Student: The target is a Kazal-like domain-containing protein from Clupeocephala, with this sequence: MRAALVLLCLAVLYSADAEDKSRLYRRPACGDMTVTQACPLNYSPVCGNDGTTYPNECALCVHRLETNADILIVKEGRC

The starting design is a 91-residue minibinder: QEFYLYDYPGVIIRILKAEPISETRARLEGELEDNGRITRFTLTVKIEKLGKYTLLLFTVRIRGRNVRFAYVPDKDTLYRIKGDWKLLKIQ

This is the structural model for those sequences.
Amino acid sequence: MRAALVLLCLAVLYSADAEDKSRLYRRPACGDMTVTQACPLNYSPVCGNDGTTYPNECALCVHRLETNADILIVKEGRC
Amino acid sequence: QEFYLYDYPGVIIRILKAEPISETRARLEGELEDNGRITRFTLTVKIEKLGKYTLLLFTVRIRGRNVRFAYVPDKDTLYRIKGDWKLLKIQ
């Protein structure tokens, strides 16, 4: 009973926030990328959920790896 | 085509013209924009080969640092070079 109540409370708190993100945002396709891999510098912007305009998805992926942050793409294009 | 340096926020590079002047050298014209401040550059650069691709290797001074690049005309793509350019993966 107590473990189920804790899990239910966590699920309620988490599901509202997580559901919104999942439904509205996409995960960048970073693959097996490493921090040292050079990105092309072409401009094909994406808007991160951190409020940053990234010049392309590869640049966002590098930033995710460097900061260990789970940044999602809000939309294609600039923020 | 604008090229963005994401580890140098606010820096944009534009390649305006890339023409061979011989089999080993090319003329490269571009712009460096740093937080809205635009500086034009014209360089004579060496033509190198990596696999099937032609590379134009050059350096631009950005915020007091020399930053190395490889421009790939066939793909209209610019790479920042931090180590050996021969290790680039062009896709």

Which part of the target are we looking at?

Tutor: The loop stretch Q37, A38, C39, P40, L41, N42, Y43 and S44, which mixes hydrophobic and polar side chains. Nothing here comes from an assay; all structures and effects on binding are a model's predictions. Each mutant is made from the best binder so far, the template, and compared with it.

Student: Is the interaction with the target likely to be reinforced by F3Y/Y6S?

Tutor: No, it is predicted to be undermined. The binder gains a hydroxyl at position 3, in strand 1, and loses an aromatic ring at loop position 6. Neither this mutant nor the starting design can be placed reliably on the target, so contacts offer no explanation.

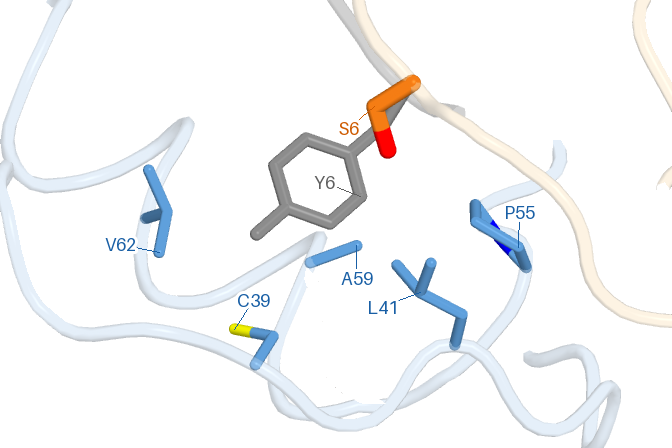
Y6S near target C39, L41, P55, A59 and V62, with the old side chain gray, the new one orange and target residues blue. Dashes in these pictures mark polar contacts in a single prediction; a bond that most other predictions lack is treated as absent in the text.

Student: Give me a call on V60L: keep, cut, or indifferent?

Tutor: Indifferent; predicted binding is flat. The edit lengthens a hydrophobic side chain in strand 5, and how the binder docks remains uncertain. The template keeps its valine.

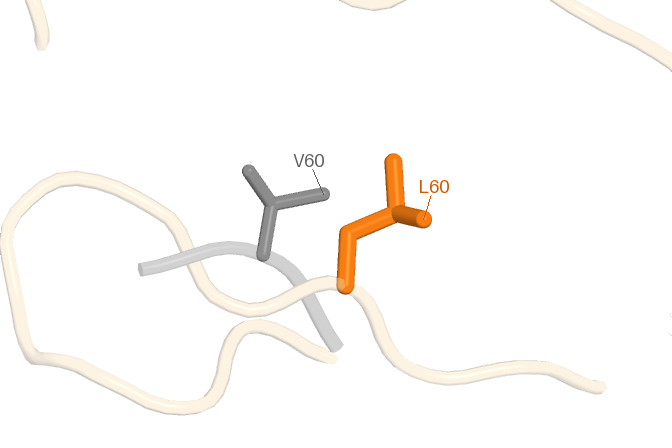
V60L, with no target residue near enough to draw.

Student: Can you tell me whether E2H/Y6K damages the interface?

Tutor: Yes, binding is expected to suffer. One binder loop position loses a negative charge and another trades a ring for a positive charge. Without a trustworthy complex for either version, the cause stays open.

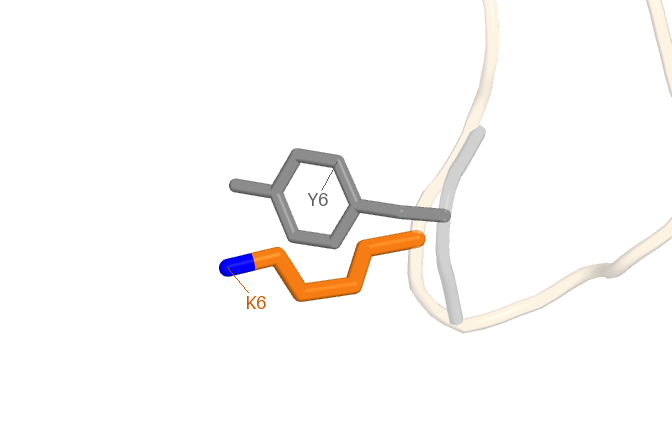
Y6K, with the old binder overlaid on the new pose and no target residue in range.

Student: Following L43A, how does the binder compare with the template?

Tutor: It is predicted to bind comparably. Trimming the binder's L43, in strand 4, to a methyl group leaves the docking unresolved, and the edit is not carried forward.

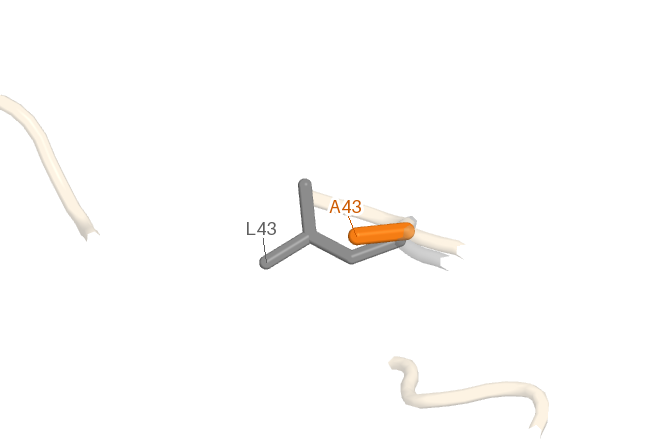
L43A, with the old binder superposed on the new pose and no target residue nearby.

Student: With R80F, is binding tightened or loosened?

Tutor: Loosened, according to the model. A flexible, positively charged side chain in strand 7 becomes a hydrophobic ring, but there are no dependable contacts to explain the loss.

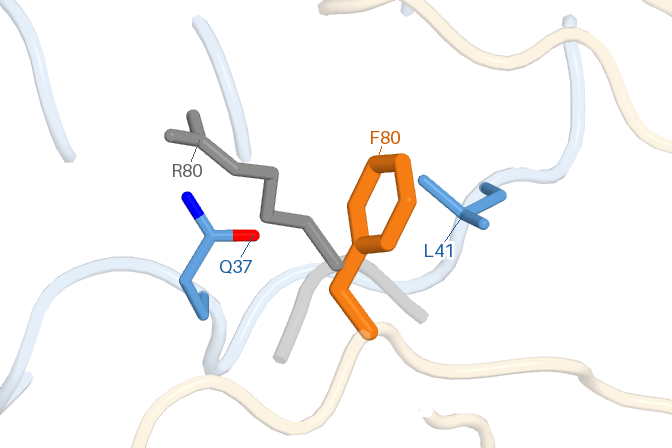
R80F beside target Q37 and L41.

Student: Is T77A likely to reinforce the interaction?

Tutor: Yes, it is predicted to, and this mutant becomes the template. The binder now has a credible placement, with A77 in strand 7 just brushing target N42. Alanine lacks threonine's hydroxyl and branch, so it may let the strand settle closer to the target loop.

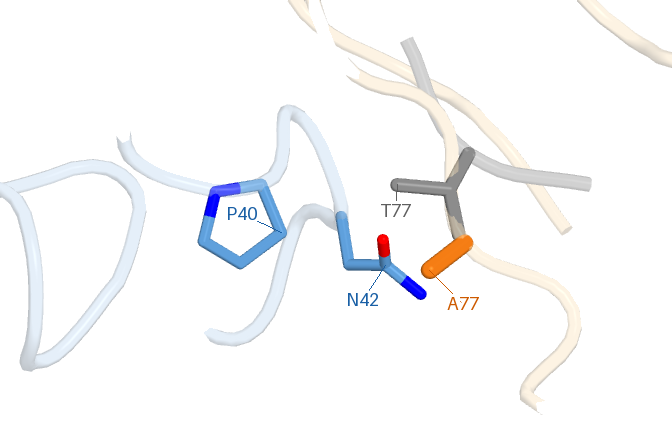
T77A beside target P40 and N42.

Student: What is your call on E2D/F69I: keep, cut, or indifferent?

Tutor: Cut; modelled binding worsens sharply. In the template, loop residue E2 grazes target L41, N42 and Y43, while F69 in strand 6 rests against target L41. With both side chains smaller, no reliable placement remains. Losing the ring's cover over that leucine is a plausible cause, though the edits cannot be separated.

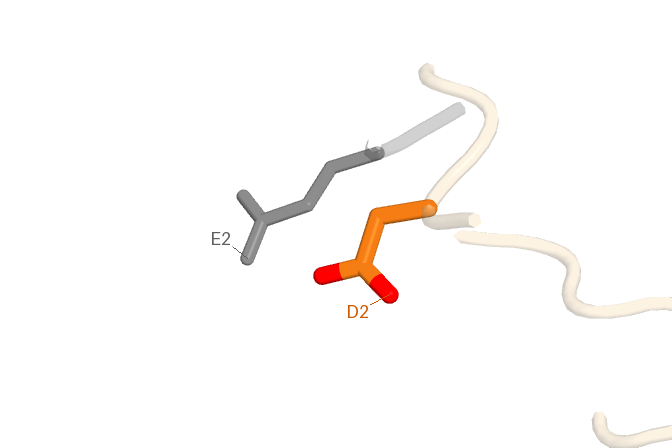
E2D, with no target residue close enough to show.

Student: Does Y4H/R80M damage the interface?

Tutor: Yes, predicted binding suffers. The binder's Y4, in strand 1, makes a hydrogen bond between its backbone and that of target L41 and lies against target Y43, while its R80 skims target A38 and L41. The mutant has a smaller ring and one charge fewer, and its docking is uncertain. Either edit could be responsible.

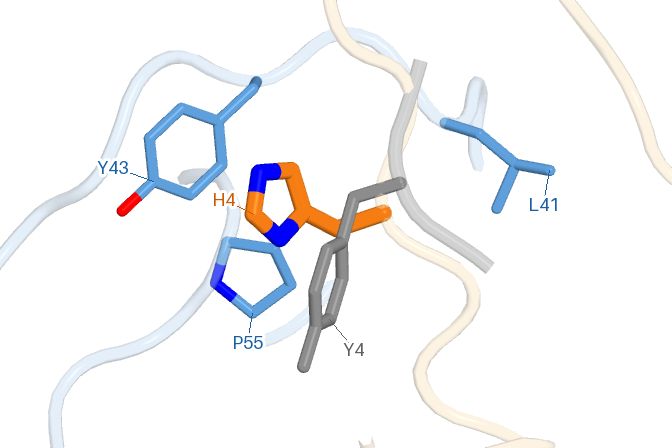
Y4H among target L41, Y43 and P55.

Student: After T39S, how does the binder compare with the template?

Tutor: It binds about as well in the model. Neither threonine nor serine at this strand 4 position keeps up any contact with the target, which may be why the lost methyl matters little. The template is unchanged.

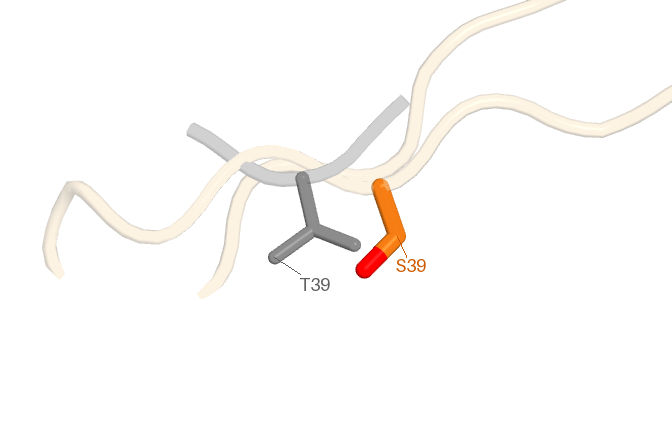
T39S, with no target residue within drawing distance.

Student: Does F69W/K89P tighten or loosen binding?

Tutor: It loosens it greatly, the prediction says. The binder's F69 sits against target L41 and its loop residue K89 against target Q37, but the mutant has no convincing fit. Tryptophan may be too bulky, or proline may bend the loop and remove lysine's reach.

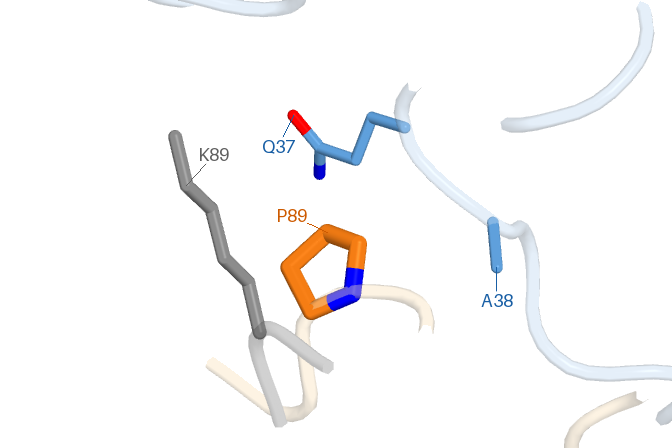
K89P near target Q37 and A38, with the mutant overlaid on the earlier design's pose.

Student: Is the interaction likely to be reinforced by Y4L/K89S?

Tutor: No, it is predicted to be badly undermined. The binder gives up both the ring lying on target Y43 and the long side chain reaching target Q37, and its placement becomes unreliable. Both losses could contribute.

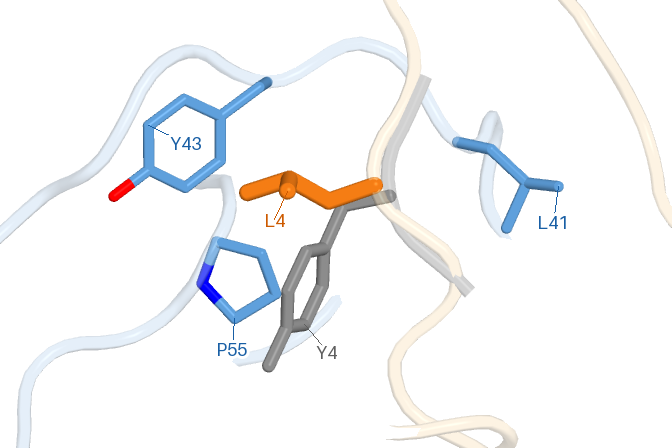
Y4L near target L41, Y43 and P55, with the mutant set onto the earlier design's pose.

Student: Keep, cut, or indifferent on Y6P/L87S?

Tutor: Keep; computed binding improves, and both loop edits join the template. The binder's Y6 leans on target P55, whereas P6 only brushes target L41. Position 87 has no lasting target contact before or after. Proline might stiffen the loop following strand 1, but the contacts don't explain the gain, and neither edit can take the credit alone.

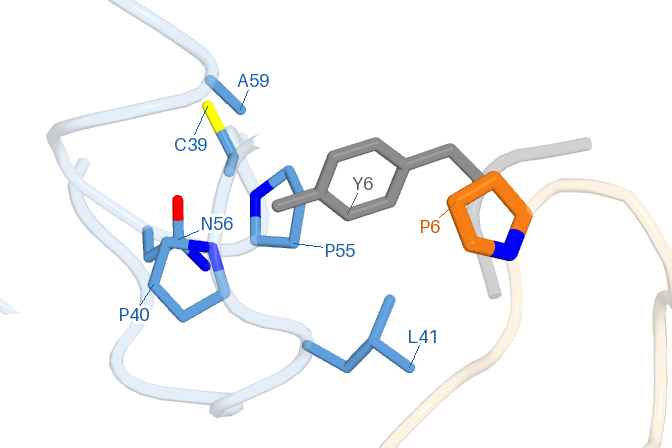
Y6P with target C39, P40, L41, P55, N56 and A59.

Student: Would A77D/R80W damage the interface?

Tutor: Yes, binding is expected to suffer severely. In the template, A77 lightly touches target P40 and N42, and R80 lightly touches target L41. The mutant cannot be docked with confidence. A charge at 77 or a large ring at 80 may keep strand 7 from approaching the target.

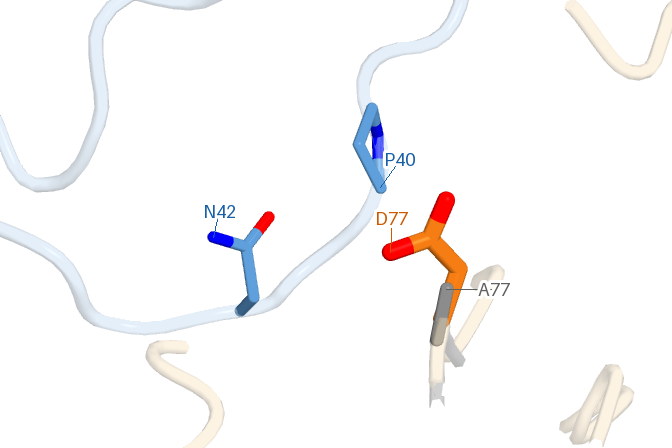
A77D next to target P40 and N42.

Student: Following F3K, how does the binder compare with the template?

Tutor: It is predicted to bind far worse. The binder's F3 presses against target L41 and N42, and with lysine there is no dependable complex. A flexible, charged side chain is probably a poor substitute for a ring covering a leucine.

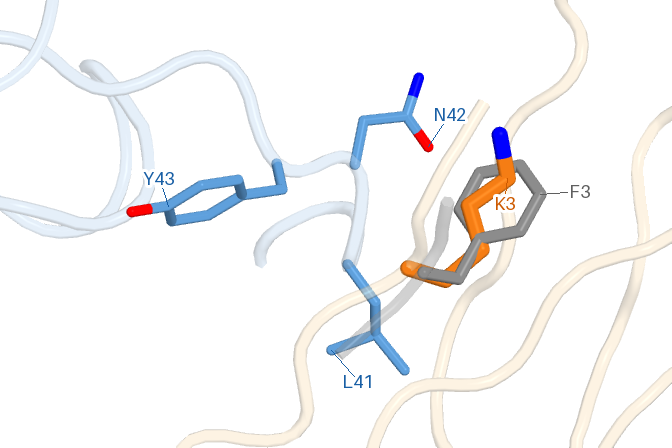
F3K beside target L41, N42 and Y43.

Student: With Y4H alone, is binding tightened or loosened?

Tutor: Tightened considerably in the model, and this becomes the template. Like the tyrosine, H4 bonds through its backbone to the backbone of target L41 and lies against target Y43. The new contact is elsewhere: the binder's Q1 gains a hydrogen bond to the backbone of target Y43. The smaller ring may let the binder's N-terminus seat better. The earlier loss with Y4H/R80M could therefore reflect R80M or the different template.

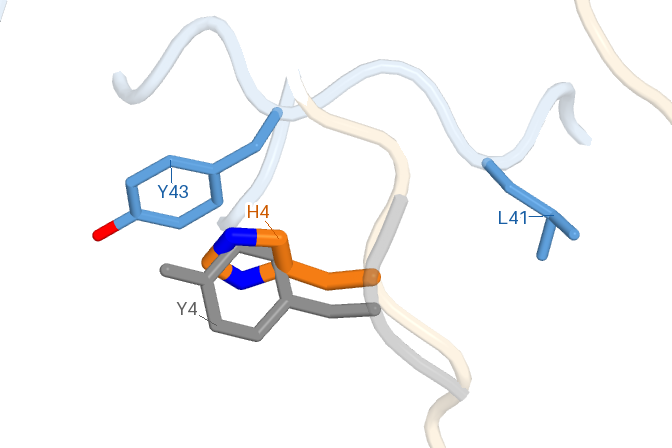
Y4H against target L41 and Y43.

Student: Is A77V likely to reinforce the interaction?

Tutor: No, it is predicted to undermine it. Alanine only grazes target P40 and N42, while valine makes fuller contact with N42, so more contact need not help. Valine branches next to the backbone, as the original threonine does, which suggests that this spot has little room.

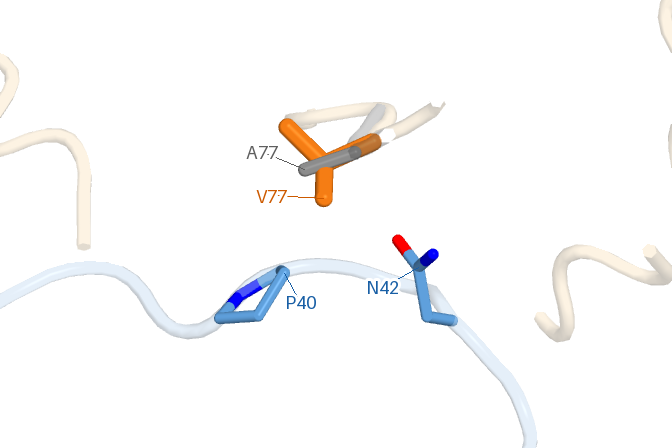
A77V alongside target P40 and N42.

Student: Give me a call on F3V.

Tutor: Cut; predicted binding falls steeply. The ring lying on target L41 and N42 is gone, and so is any reliable placement. Since valine is hydrophobic and still fares badly, as lysine does, the position seems to need phenylalanine's size or flat shape too.

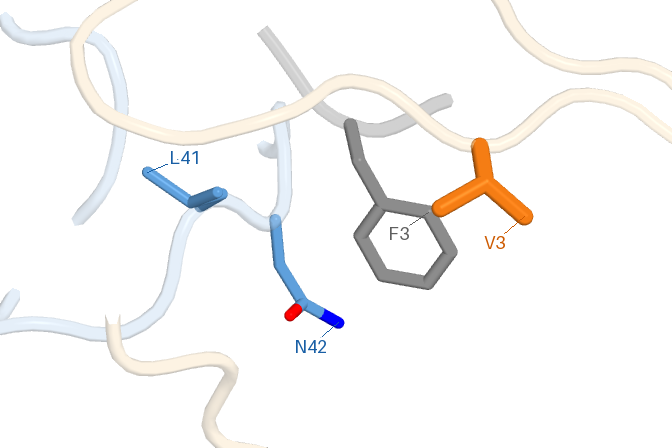
F3V near target L41 and N42, with the mutant superposed on the earlier design's pose.

Student: Can you tell me whether Q1L damages the interface?

Tutor: Yes, modelled binding suffers heavily. The binder's Q1, in the N-terminal loop, nestles against target N42 and hydrogen bonds both to it and to the backbone of target Y43. The mutant's docking is unresolved. Leucine is similar in size but has no side-chain amide, which points to the polar contacts as important.

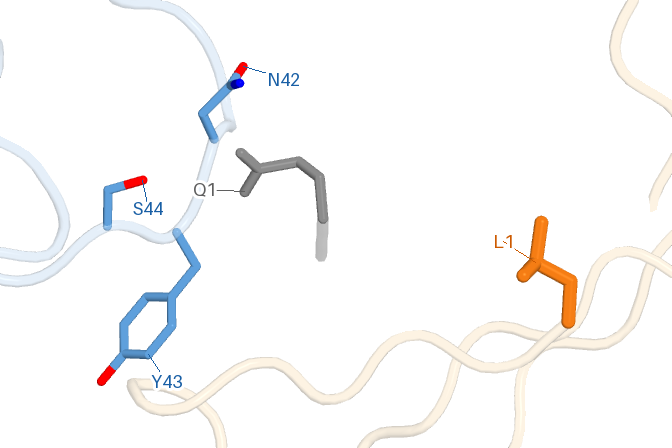
Q1L near target N42, Y43 and S44, with the mutant laid over the earlier design's pose.

Student: After Q1R/R80E, how does the binder compare with the template?

Tutor: It is expected to bind much worse. The template's Q1 bonds to target N42 and Y43, and its R80 now rests against target L41; the mutant finds no credible placement. Arginine can donate hydrogen bonds but may be too long at position 1, while glutamate shortens the side chain at 80 and reverses its charge. Their effects cannot be told apart.

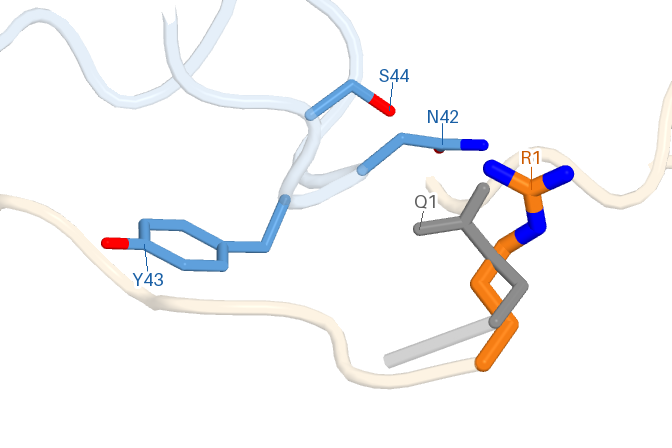
Q1R beside target N42, Y43 and S44.

Student: Which design comes out best overall?

Tutor: The one carrying Y4H/Y6P/T77A/L87S. It is predicted to bind far better than the starting design, and its interface is modelled with confidence. Its sequence is: QEFHLPDYPGVIIRILKAEPISETRARLEGELEDNGRITRFTLTVKIEKLGKYTLLLFTVRIRGRNVRFAYVPDKDALYRIKGDWKSLKIQ

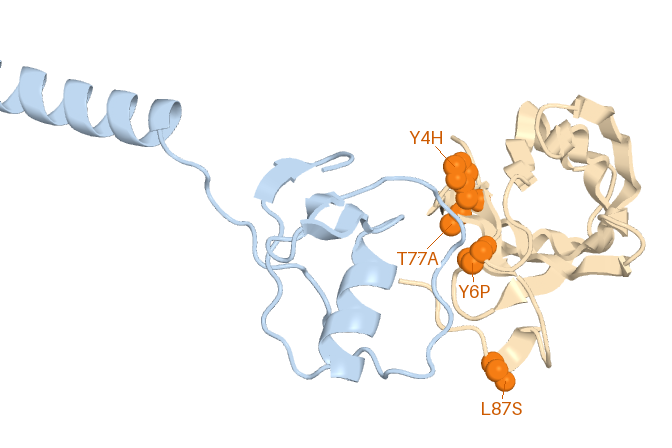
The whole final complex, with the target pale blue, the binder pale orange and side chains that differ from the start as orange spheres.

Student: So what does this target want from a binder?

Tutor: The predictions favor a largely nonpolar cradle for target L41, formed by the binder's F3, L5, F69, L78 and R80. Backbone hydrogen bonds align the target loop: binder H4 and L78 pair with target L41, binder E2 pairs with target Y43, and the backbones of binder D76 and L78 bond to target N42. Further along, binder Y79 covers target C39 and P40, and binder K89 meets target Q37.

The clearest side-chain preferences come from single edits. They favor glutamine's amide at binder position 1, phenylalanine's ring at 3, histidine over tyrosine at 4 and a small alanine at 77. They argue against leucine at 1, a charged or short side chain at 3 and branching at 77. Keeping P6, S87, F69, R80 and K89 is also favored, though that evidence comes mostly from paired edits and says less about each position.